# Designing a nanobody against a rhodanese domain-containing protein

The target is a rhodanese domain-containing protein from unclassified Candidatus Melainabacteria.

Target sequence, possibly one domain of the protein: MPEDLISKEEAVRKITSGDDVYIIDARSEEIYTEDSDQIMGAIHLPETIAHEVYMRLPKDKEYLIYTSKGKENESKRIADFFRKQGFTAYAINGGYEEWRDSALPIEPINASGTPLL

Starting nanobody, numbered sequentially rather than by an antibody scheme: QVKLEESGGGLVQAGGSLRLSCAASERPSGLKTWAWFRQAPGAEREFVAVIDWLIDIAYYADSVKGRFTISRDNAKVTVYLQMNNLKREDTAVYFCAVGGLLGFRTRESQYQYWGQGTQVTVSS

Here is the predicted structure of the unmutated complex.
């Protein structure tokens, strides 16, 4: 596996090991709203926003970045950008769809519909 | 139950400033993002600003960048919107919202709890 890629299995190991790991959902906003689900605990940070805010992100975390299946070049590009800026970052191979299809933890993007009470 | 209460709205001259507050009635467990939205008469409600509770970084709509600042006071469970250099286009009802998802969330559908809104009117 290339140095900037990580398997979904290794991502799970990092998440469960107690390391300070941030999962980054870098999918475009259009895709994000259409599918309505994400990897559990993911932080939405599309590529354009990542370029605006990276200087303020903590550098003592590991960043696991994913996009849609078939768009791994995008997550690798973002991971490479983060690494050039001094972050520890990897792209999750197989994207959101392989994670979901492996029955790994996911959550809905839209609010549950719980009323304000 | 969790209630959000906005305050600080009012009438202000163009070029002036206001500070909005949004206080939660209790610490909302599991809620990770706070946002301000606004709705002008006859318009759709639109995103203004968001702050992510985990990474504590703010993001703004292009129309308010450089003029508005979102911030929080953890001790008071309160989020603020400092609005400077106000324009007539900023006239709207401003809503505070909280949601359980992390990151830069700009869609209404991502927020579970909403305040009742506070009116901001900018006169020329």
């Amino acid at each position: 596996m290339p140095e900037d890629l990580i398997s979904k299995e290794e991502a799970v190991r990092k998440i469960t090991s107690g390391d300070d790991v941030y999962i980054i959902d870098a999918r475009s906003e259009e895709i994000y709203t259409e599918d309505s689900d994400q990897i559990m605990g993911a932080i939405h940070l599309p590529e354009t926003i990542a370029h605006e805010v990276y200087m303020r992100l903590p550098k003592d975390k590991e960043y696991l970045i994913y996009t849609s299946k078939g768009k791994e070049n995008e997550s690798k590009r973002i991971a490479d950008f983060f690494r050039k800026q001094g972050f520890t970052a990897y792209a999750i191979n197989g994207g959101y769809e392989e994670w979901r299809d492996s029955a790994l933890p996911i959550e809905p993007i839209n609010a549950s519909g719980t009323p304000l009470l | 139950q969790v209630k959000l209460e906005e305050s600080g709205g009012g009438l202000v001259q163009a070029g002036g400033s206001l500070r909005l507050s949004c206080a939660a009635s209790e610490r909302p467990s599991g809620l990770k993002t706070w946002a301000w939205f606004r709705q002008a008469p006859g318009a759709e409600r639109e995103f203004v600003a968001v702050i992510d509770w985990l990474i504590d970084i703010a993001y703004y709509a292009d129309s308010v960048k450089g003029r508005f600042t979102i911030s929080r006071d953890n001790a008071k469970v309160t989020v603020y919107l400092q609005m400077n250099n106000l324009k007539r286009e900023d006239t709207a009802v401003y809503f505070c919202a909280v949601g359980g998802l992390l990151g830069f969330r700009t869609r209404e559908s991502q927020y579970q709890y909403w305040g009742q809104g506070t009116q901001v009117t900018v006169s020329s």

All structures and binding effects described here are predicted by computation, and none has been measured.

## Trial 1: I55L/S109K

What happens when the binder takes I55L in CDR2 and S109K in CDR3?

Predicted binding is greatly improved, and this variant becomes the baseline, the design on which further changes are made. Leucine, which branches farther from the backbone than isoleucine, stays against target Y22 but trades target I43 for L57. K109 loses serine's hydrogen bond to target N110 while keeping the backbone bond to A111, and binder T106 gains a backbone hydrogen bond to target E29. Either change could be responsible for the gain.

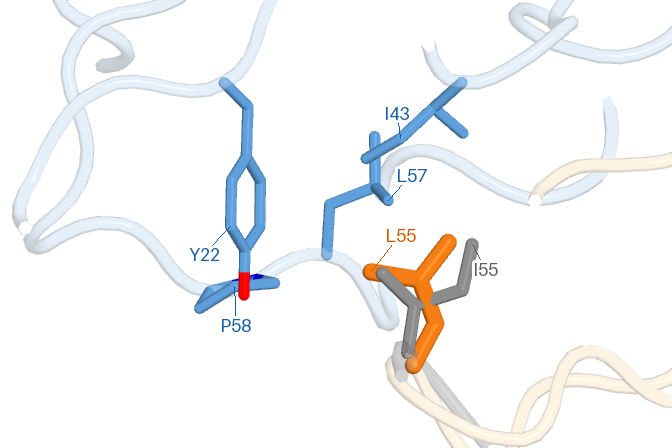
I55L near target Y22, I43, L57 and P58, with the old side chain gray, the new one orange and target residues blue. These views use one predicted model apiece and draw its polar contacts as dashes; the text goes by what most predictions agree on, which may be fewer bonds.

## Trial 2: L55I/K109S/Q110R

What if both changes are reversed and Q110R is added in CDR3?

The variant scores far below the baseline and cannot be placed reliably on the target. It amounts to the starting design with arginine replacing the glutamine that lies against target I109. A long, charged side chain may fit poorly there, but undoing the earlier gain probably costs something too.

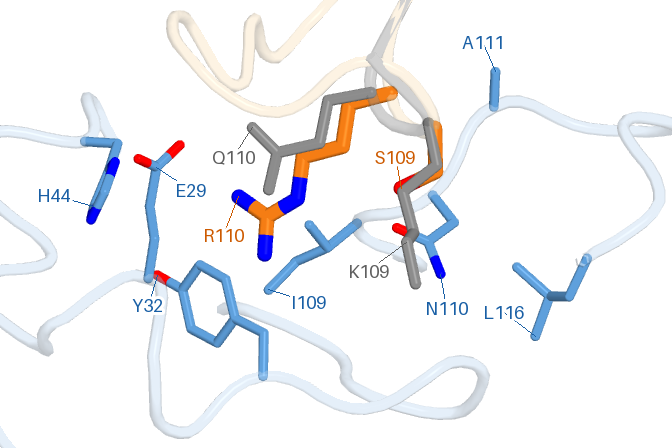
Q110R and K109S, overlaid on the baseline pose, near target Y32, I109, N110 and A111.

## Trial 3: L102R

How does the binder respond to a positive charge at CDR3 position 102?

L102R outperforms the baseline in silico and is carried forward. Like leucine, arginine rests against target I43 and bonds backbone to backbone with H44, so its aliphatic stem plausibly does leucine's job.

The benefit may come from adjustments elsewhere. Binder A58 and R105 gain hydrogen bonds to target R56 and Y32, respectively, and binder Y59 replaces F104 against target V53. Binder L54 leaves target Y22, and binder L55 leaves target L57.

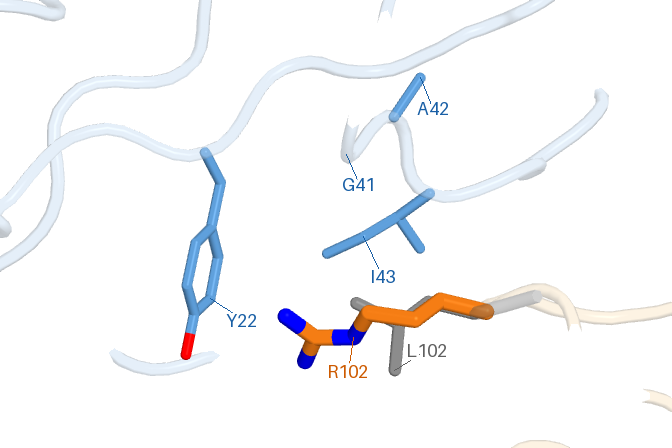
L102R beside target Y22, G41, A42 and I43.

## Trial 4: D52I/I57E

What does moving a negative charge along CDR2 with D52I/I57E do?

Predicted binding is sharply reduced, and no dependable arrangement of the complex emerges. In the baseline, binder D52 only grazes target I43, whereas binder I57 nestles against target V53, R56 and L57. Burying a carboxylate in that largely nonpolar patch is a likely penalty despite the nearby arginine, though D52I may contribute.

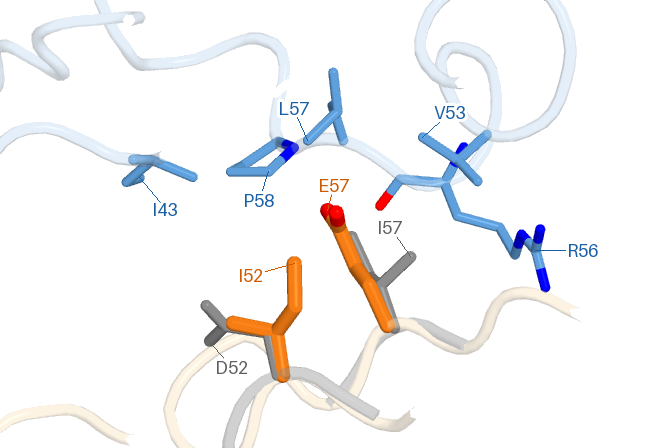
I57E and D52I, overlaid on the baseline pose, with target I43, V53, R56 and L57.

## Trial 5: Y59R/R105S/Q110Y

How does Y59R in CDR2 combine with R105S/Q110Y in CDR3?

The combination underperforms badly in silico, leaving its position on the target uncertain. Binder Y59 had laid its ring across target I49, E52 and V53, while binder R105 and Q110 both met target Y32. Two patches are altered at once, so losing the ring is only one possible cause.

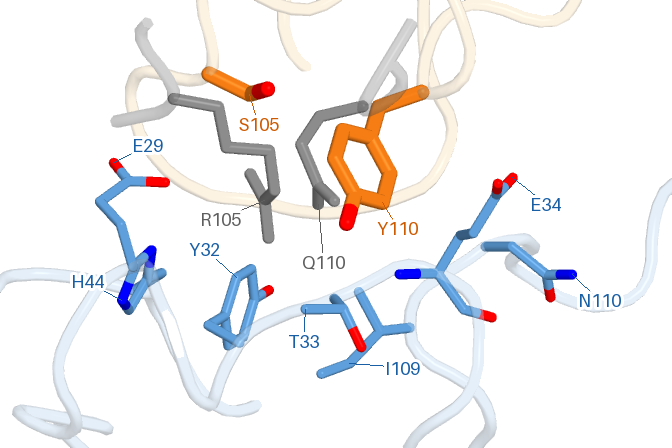
Q110Y and R105S among target E29, Y32, T33 and H44.

## Trial 6: R105S

What does R105S do alone?

Predicted binding is essentially unchanged, and the baseline keeps R105. Serine gives up arginine's hydrogen bond and packing with target Y32 but bonds to target E29, while binder R107 picks up target T33. The long side chain appears dispensable, which points to Y59R, Q110Y or the combination as the problem in trial 5.

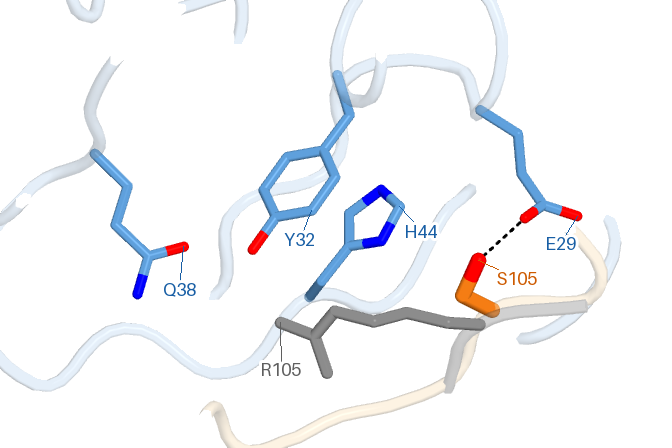
R105S with target E29, Y32, Q38 and H44.

## Trial 7: T106E

What follows when T106 in CDR3 becomes glutamate?

T106E scores far below the baseline, with no trustworthy model of the complex. Threonine sits against target E29 and hydrogen-bonds to it through both backbone and side chain. Glutamate removes the hydroxyl donor and would bring one negative charge up to another, a likely explanation for the loss.

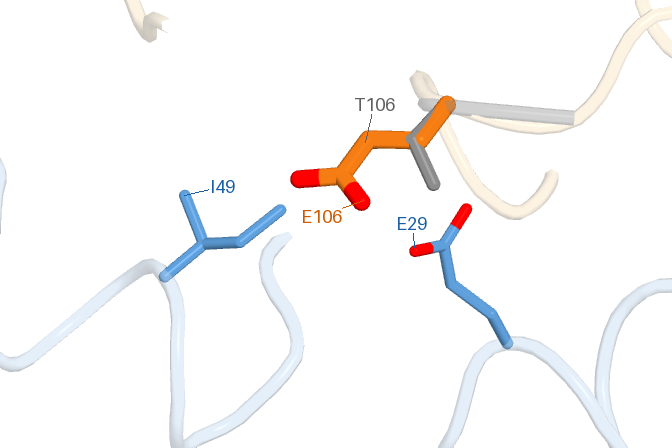
T106E, overlaid on the baseline pose, near target E29 and I49.

## Trial 8: A58Y/Q112Y

How do tyrosines fare at position 58 in CDR2 and 112 in CDR3?

Together they greatly reduce predicted binding. Y58 keeps the backbone bond to target R56 and adds side-chain bonding and packing there, but neighboring binder I57 loses its hold on target V53 and R56. Y112 stays against target A111 without glutamine's hydrogen bond to the backbone of target N110. The new contacts may be displacing more useful ones.

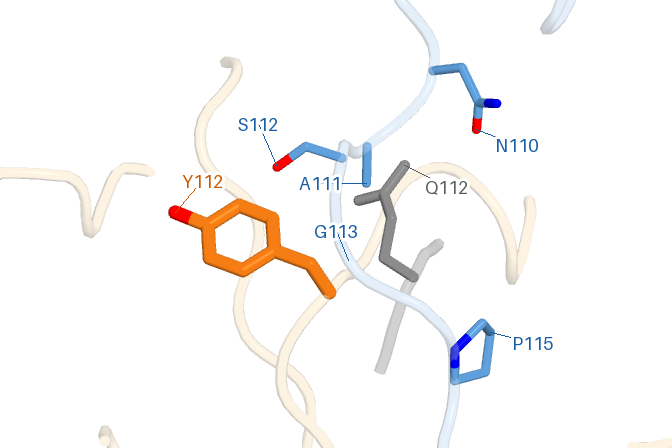
Q112Y beside target N110, A111, S112 and P115.

## Trial 9: L55F/G100S/R102Y

What comes of L55F in CDR2 together with G100S/R102Y in CDR3?

The variant underperforms the baseline by a wide margin in silico. F55 reaches beyond target Y22 and I43 to L57 and P58, Y102 preserves arginine's contacts, and position 100 still has no lasting partner. The binder shifts, however, losing the backbone hydrogen bonds from its A58 to target R56 and from its T106 to target E29. The bulkier rings may force a less favorable fit.

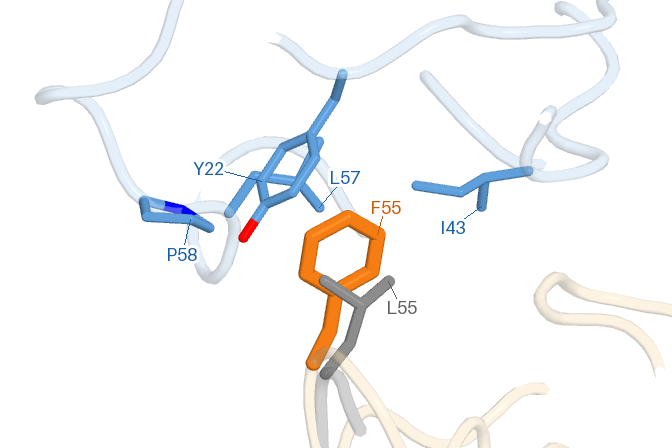
L55F with target Y22, I43, L57 and P58.

## Trial 10: R102I/K109A/Q110N

What if three CDR3 side chains are shortened through R102I/K109A/Q110N?

Predicted binding is strongly reduced. I102 retains the contacts with target I43 and H44, and A109 makes a backbone bond to target A111. N110, though, loses glutamine's packing against target Y32, and binder F104 loses some of its hydrogen bonding to target H44. These losses could matter, as could removing positive charge from the binder of an acidic target.

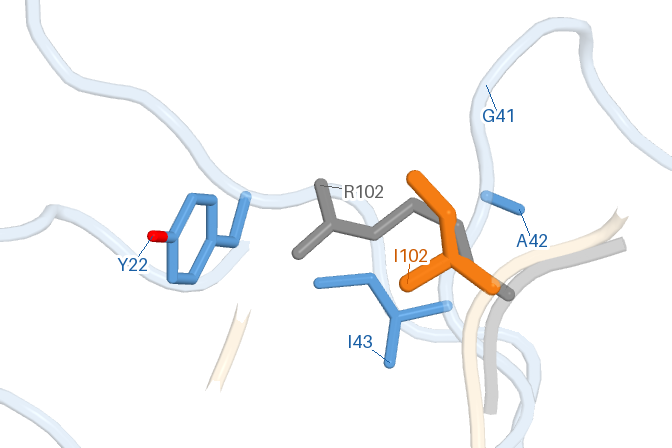
R102I near target Y22, G41, A42 and I43.

## Trial 11: I57P/G100K

How does the binder take I57P in CDR2 and G100K in CDR3?

It scores about level with the baseline, so neither change is kept. The pose shifts, but proline covers the same target residues as isoleucine, V53, R56 and L57, and K100 finds no steady partner. Set beside trial 4, this suggests that nonpolar character matters more than exact shape at binder position 57.

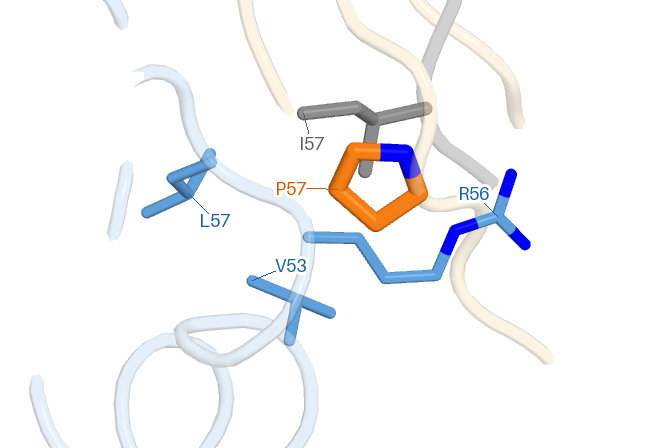
I57P beside target V53, R56 and L57.

## Trial 12: L55F/R105W/Q112W

What do the aromatic rings of L55F/R105W/Q112W do in CDR2 and CDR3?

The variant scores far below the baseline and settles into no reliable pose. Phenylalanine replaces the leucine against target Y22 and I43, and the tryptophans replace hydrogen-bonding partners of target Y32 and N110. Crowding is a plausible cause. Both variants carrying L55F fare poorly, but neither isolates it.

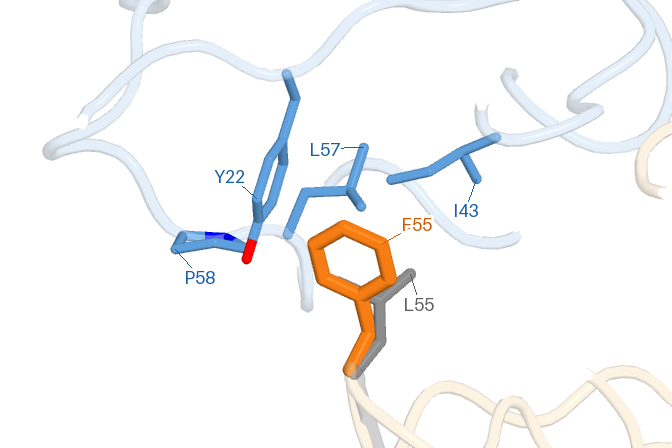
L55F, overlaid on the baseline pose, with target Y22, I43, L57 and P58.

## Trial 13: L101M/R107H/K109W

How does CDR3 fare with L101M/R107H/K109W?

In silico, it underperforms heavily. M101 extends from target I109 to Q38 and E107, H107 adds a hydrogen bond to target E29, and W109 spreads over target Y32, T33, I109 and N110. Meanwhile binder Y59 loses target E52 and V53, and binder F104 loses some bonding to target H44. These losses, or the removal of positive charge near acidic target residues, may outweigh the broader packing.

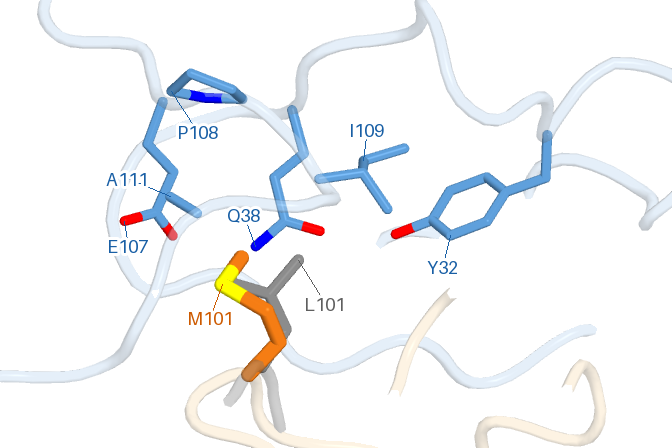
L101M among target Y32, Q38, E107 and I109.

## Trial 14: L55V/F104I

What is the effect of smaller hydrophobic residues, L55V in CDR2 and F104I in CDR3?

Predicted binding is reduced. V55 keeps leucine's contacts with target Y22 and I43. I104 preserves the backbone bonding to target H44 and still meets I49, but no longer reaches target L45. The ring's reach therefore seems useful, although L55V and rearranged CDR2 contacts around target R56 may play a part.

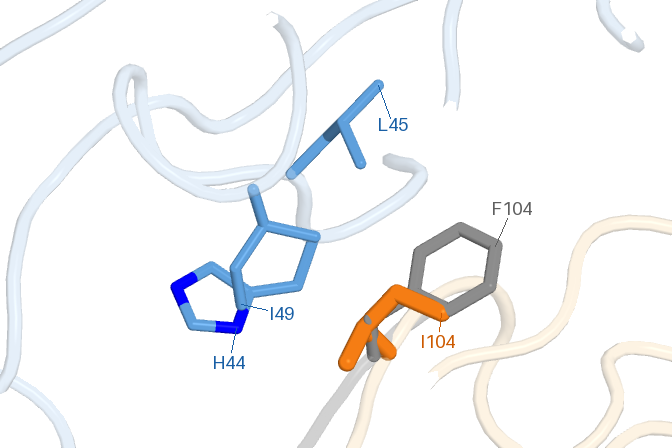
F104I with target H44, L45 and I49.

## Trial 15: R105S/R107V/Q112N

What happens when R107V and Q112N join R105S in CDR3?

Predicted binding is about unchanged, and the baseline stands. S105 again bonds to target E29, and V107 lies against target E29 and T33. N112 loses the hydrogen bond to target N110 and only brushes the surface. New contacts from binder K109 to target T33 and binder Y113 to target L116 may compensate. Since two arginines go at no clear cost, net charge alone seems insufficient to explain trials 10 and 13.

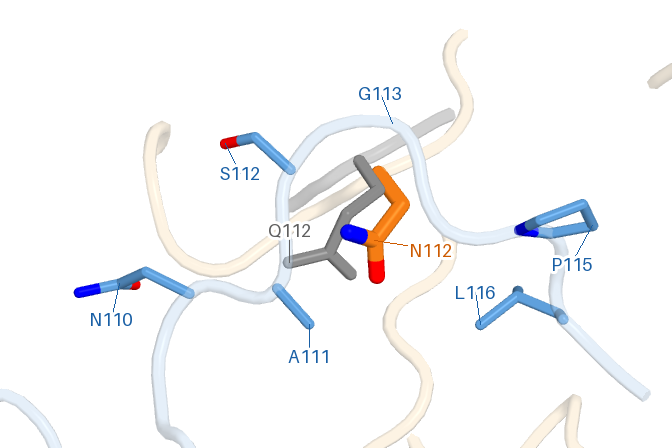
Q112N near target N110, A111, S112 and L116.

## Trial 16: F104S/T106K

Where does F104S/T106K, in the middle of CDR3, leave the design?

It scores far below the baseline, with no convincing placement on the target. Serine lacks the ring that covers target L45 and I49. Lysine complements the charge of target E29 but may be too long to reproduce threonine's close hydrogen bonding. Either change could account for the drop.

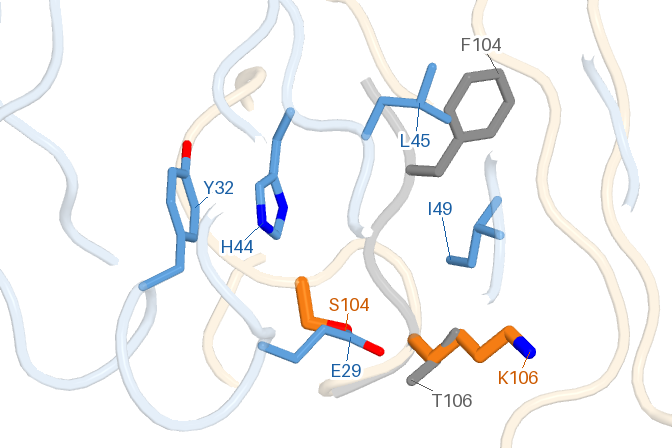
F104S and T106K, overlaid on the baseline pose, with target E29, H44, L45 and I49.

## Trial 17: G99R/R105S/Q110L

What happens when G99R and Q110L accompany R105S in CDR3?

The variant outperforms the baseline in silico, and all three changes are kept. Where glycine had no steady contact, R99 lies against target Y32 and hydrogen-bonds to it and to the backbone of target I109. S105 bonds to target H44, L110 covers target T33 as well as Y32, and binder K109 gains a salt bridge with target E34.

R99 appears to take over the role that R105 played at target Y32. Because R105S alone is neutral, the gain probably involves G99R, Q110L or their interplay with it.

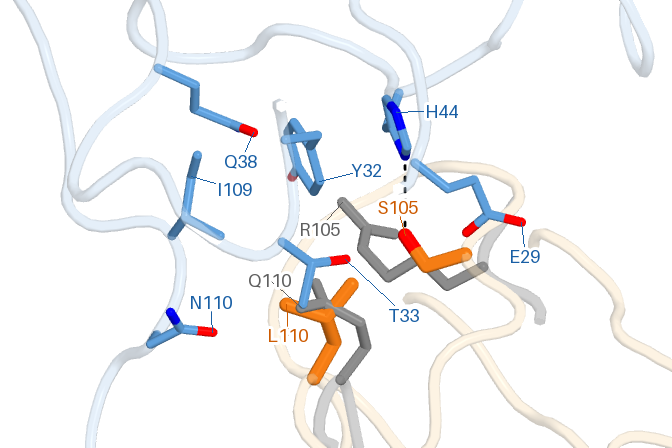
Q110L and R105S among target E29, Y32, T33 and H44.

## The resulting design and what the target wants

The best design overall carries I55L/G99R/L102R/R105S/S109K/Q110L. Its predicted binding is greatly improved over the start, and its interface is modelled with confidence.

Final sequence: QVKLEESGGGLVQAGGSLRLSCAASERPSGLKTWAWFRQAPGAEREFVAVIDWLLDIAYYADSVKGRFTISRDNAKVTVYLQMNNLKREDTAVYFCAVRGLRGFSTREKLYQYWGQGTQVTVSS

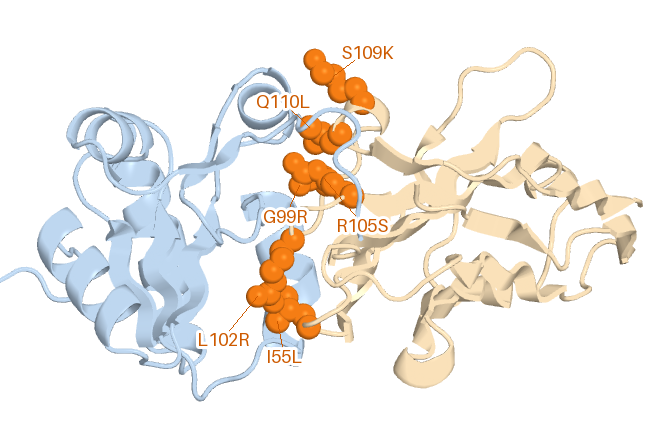
The whole final complex, with the target pale blue, the binder pale orange and side chains that differ from the start as orange spheres.

In CDR2, the predictions favor moderately sized nonpolar side chains: leucine at 55 against target Y22, and isoleucine or perhaps proline at 57 against target V53, R56 and L57. Binder Y59 supplies a ring over target I49, E52 and V53, and framework K65, never varied, forms a salt bridge with target E52.

In CDR3, they favor backbone pairing of positions 102 and 104 with target H44, with arginine at 102 along target I43 and phenylalanine at 104 over target L45 and I49. Position 106 appears to need a small hydrogen-bond donor such as threonine facing target E29. Binder L101 covers target E107 and I109, while R99, K109 and L110 together bring hydrogen bonding, positive charge and nonpolar surface to target Y32, T33 and E34. Binder position 105 tolerates serine.

The predictions argue most directly against glutamate at binder position 106. Less directly, because those changes come in combinations, they disfavor a negative charge at 57, losing the ring at 59 or 104, and adding aromatic bulk across the loops. Every variant that introduces phenylalanine, tyrosine or tryptophan scores far below its baseline, even when the new ring touches more of the target.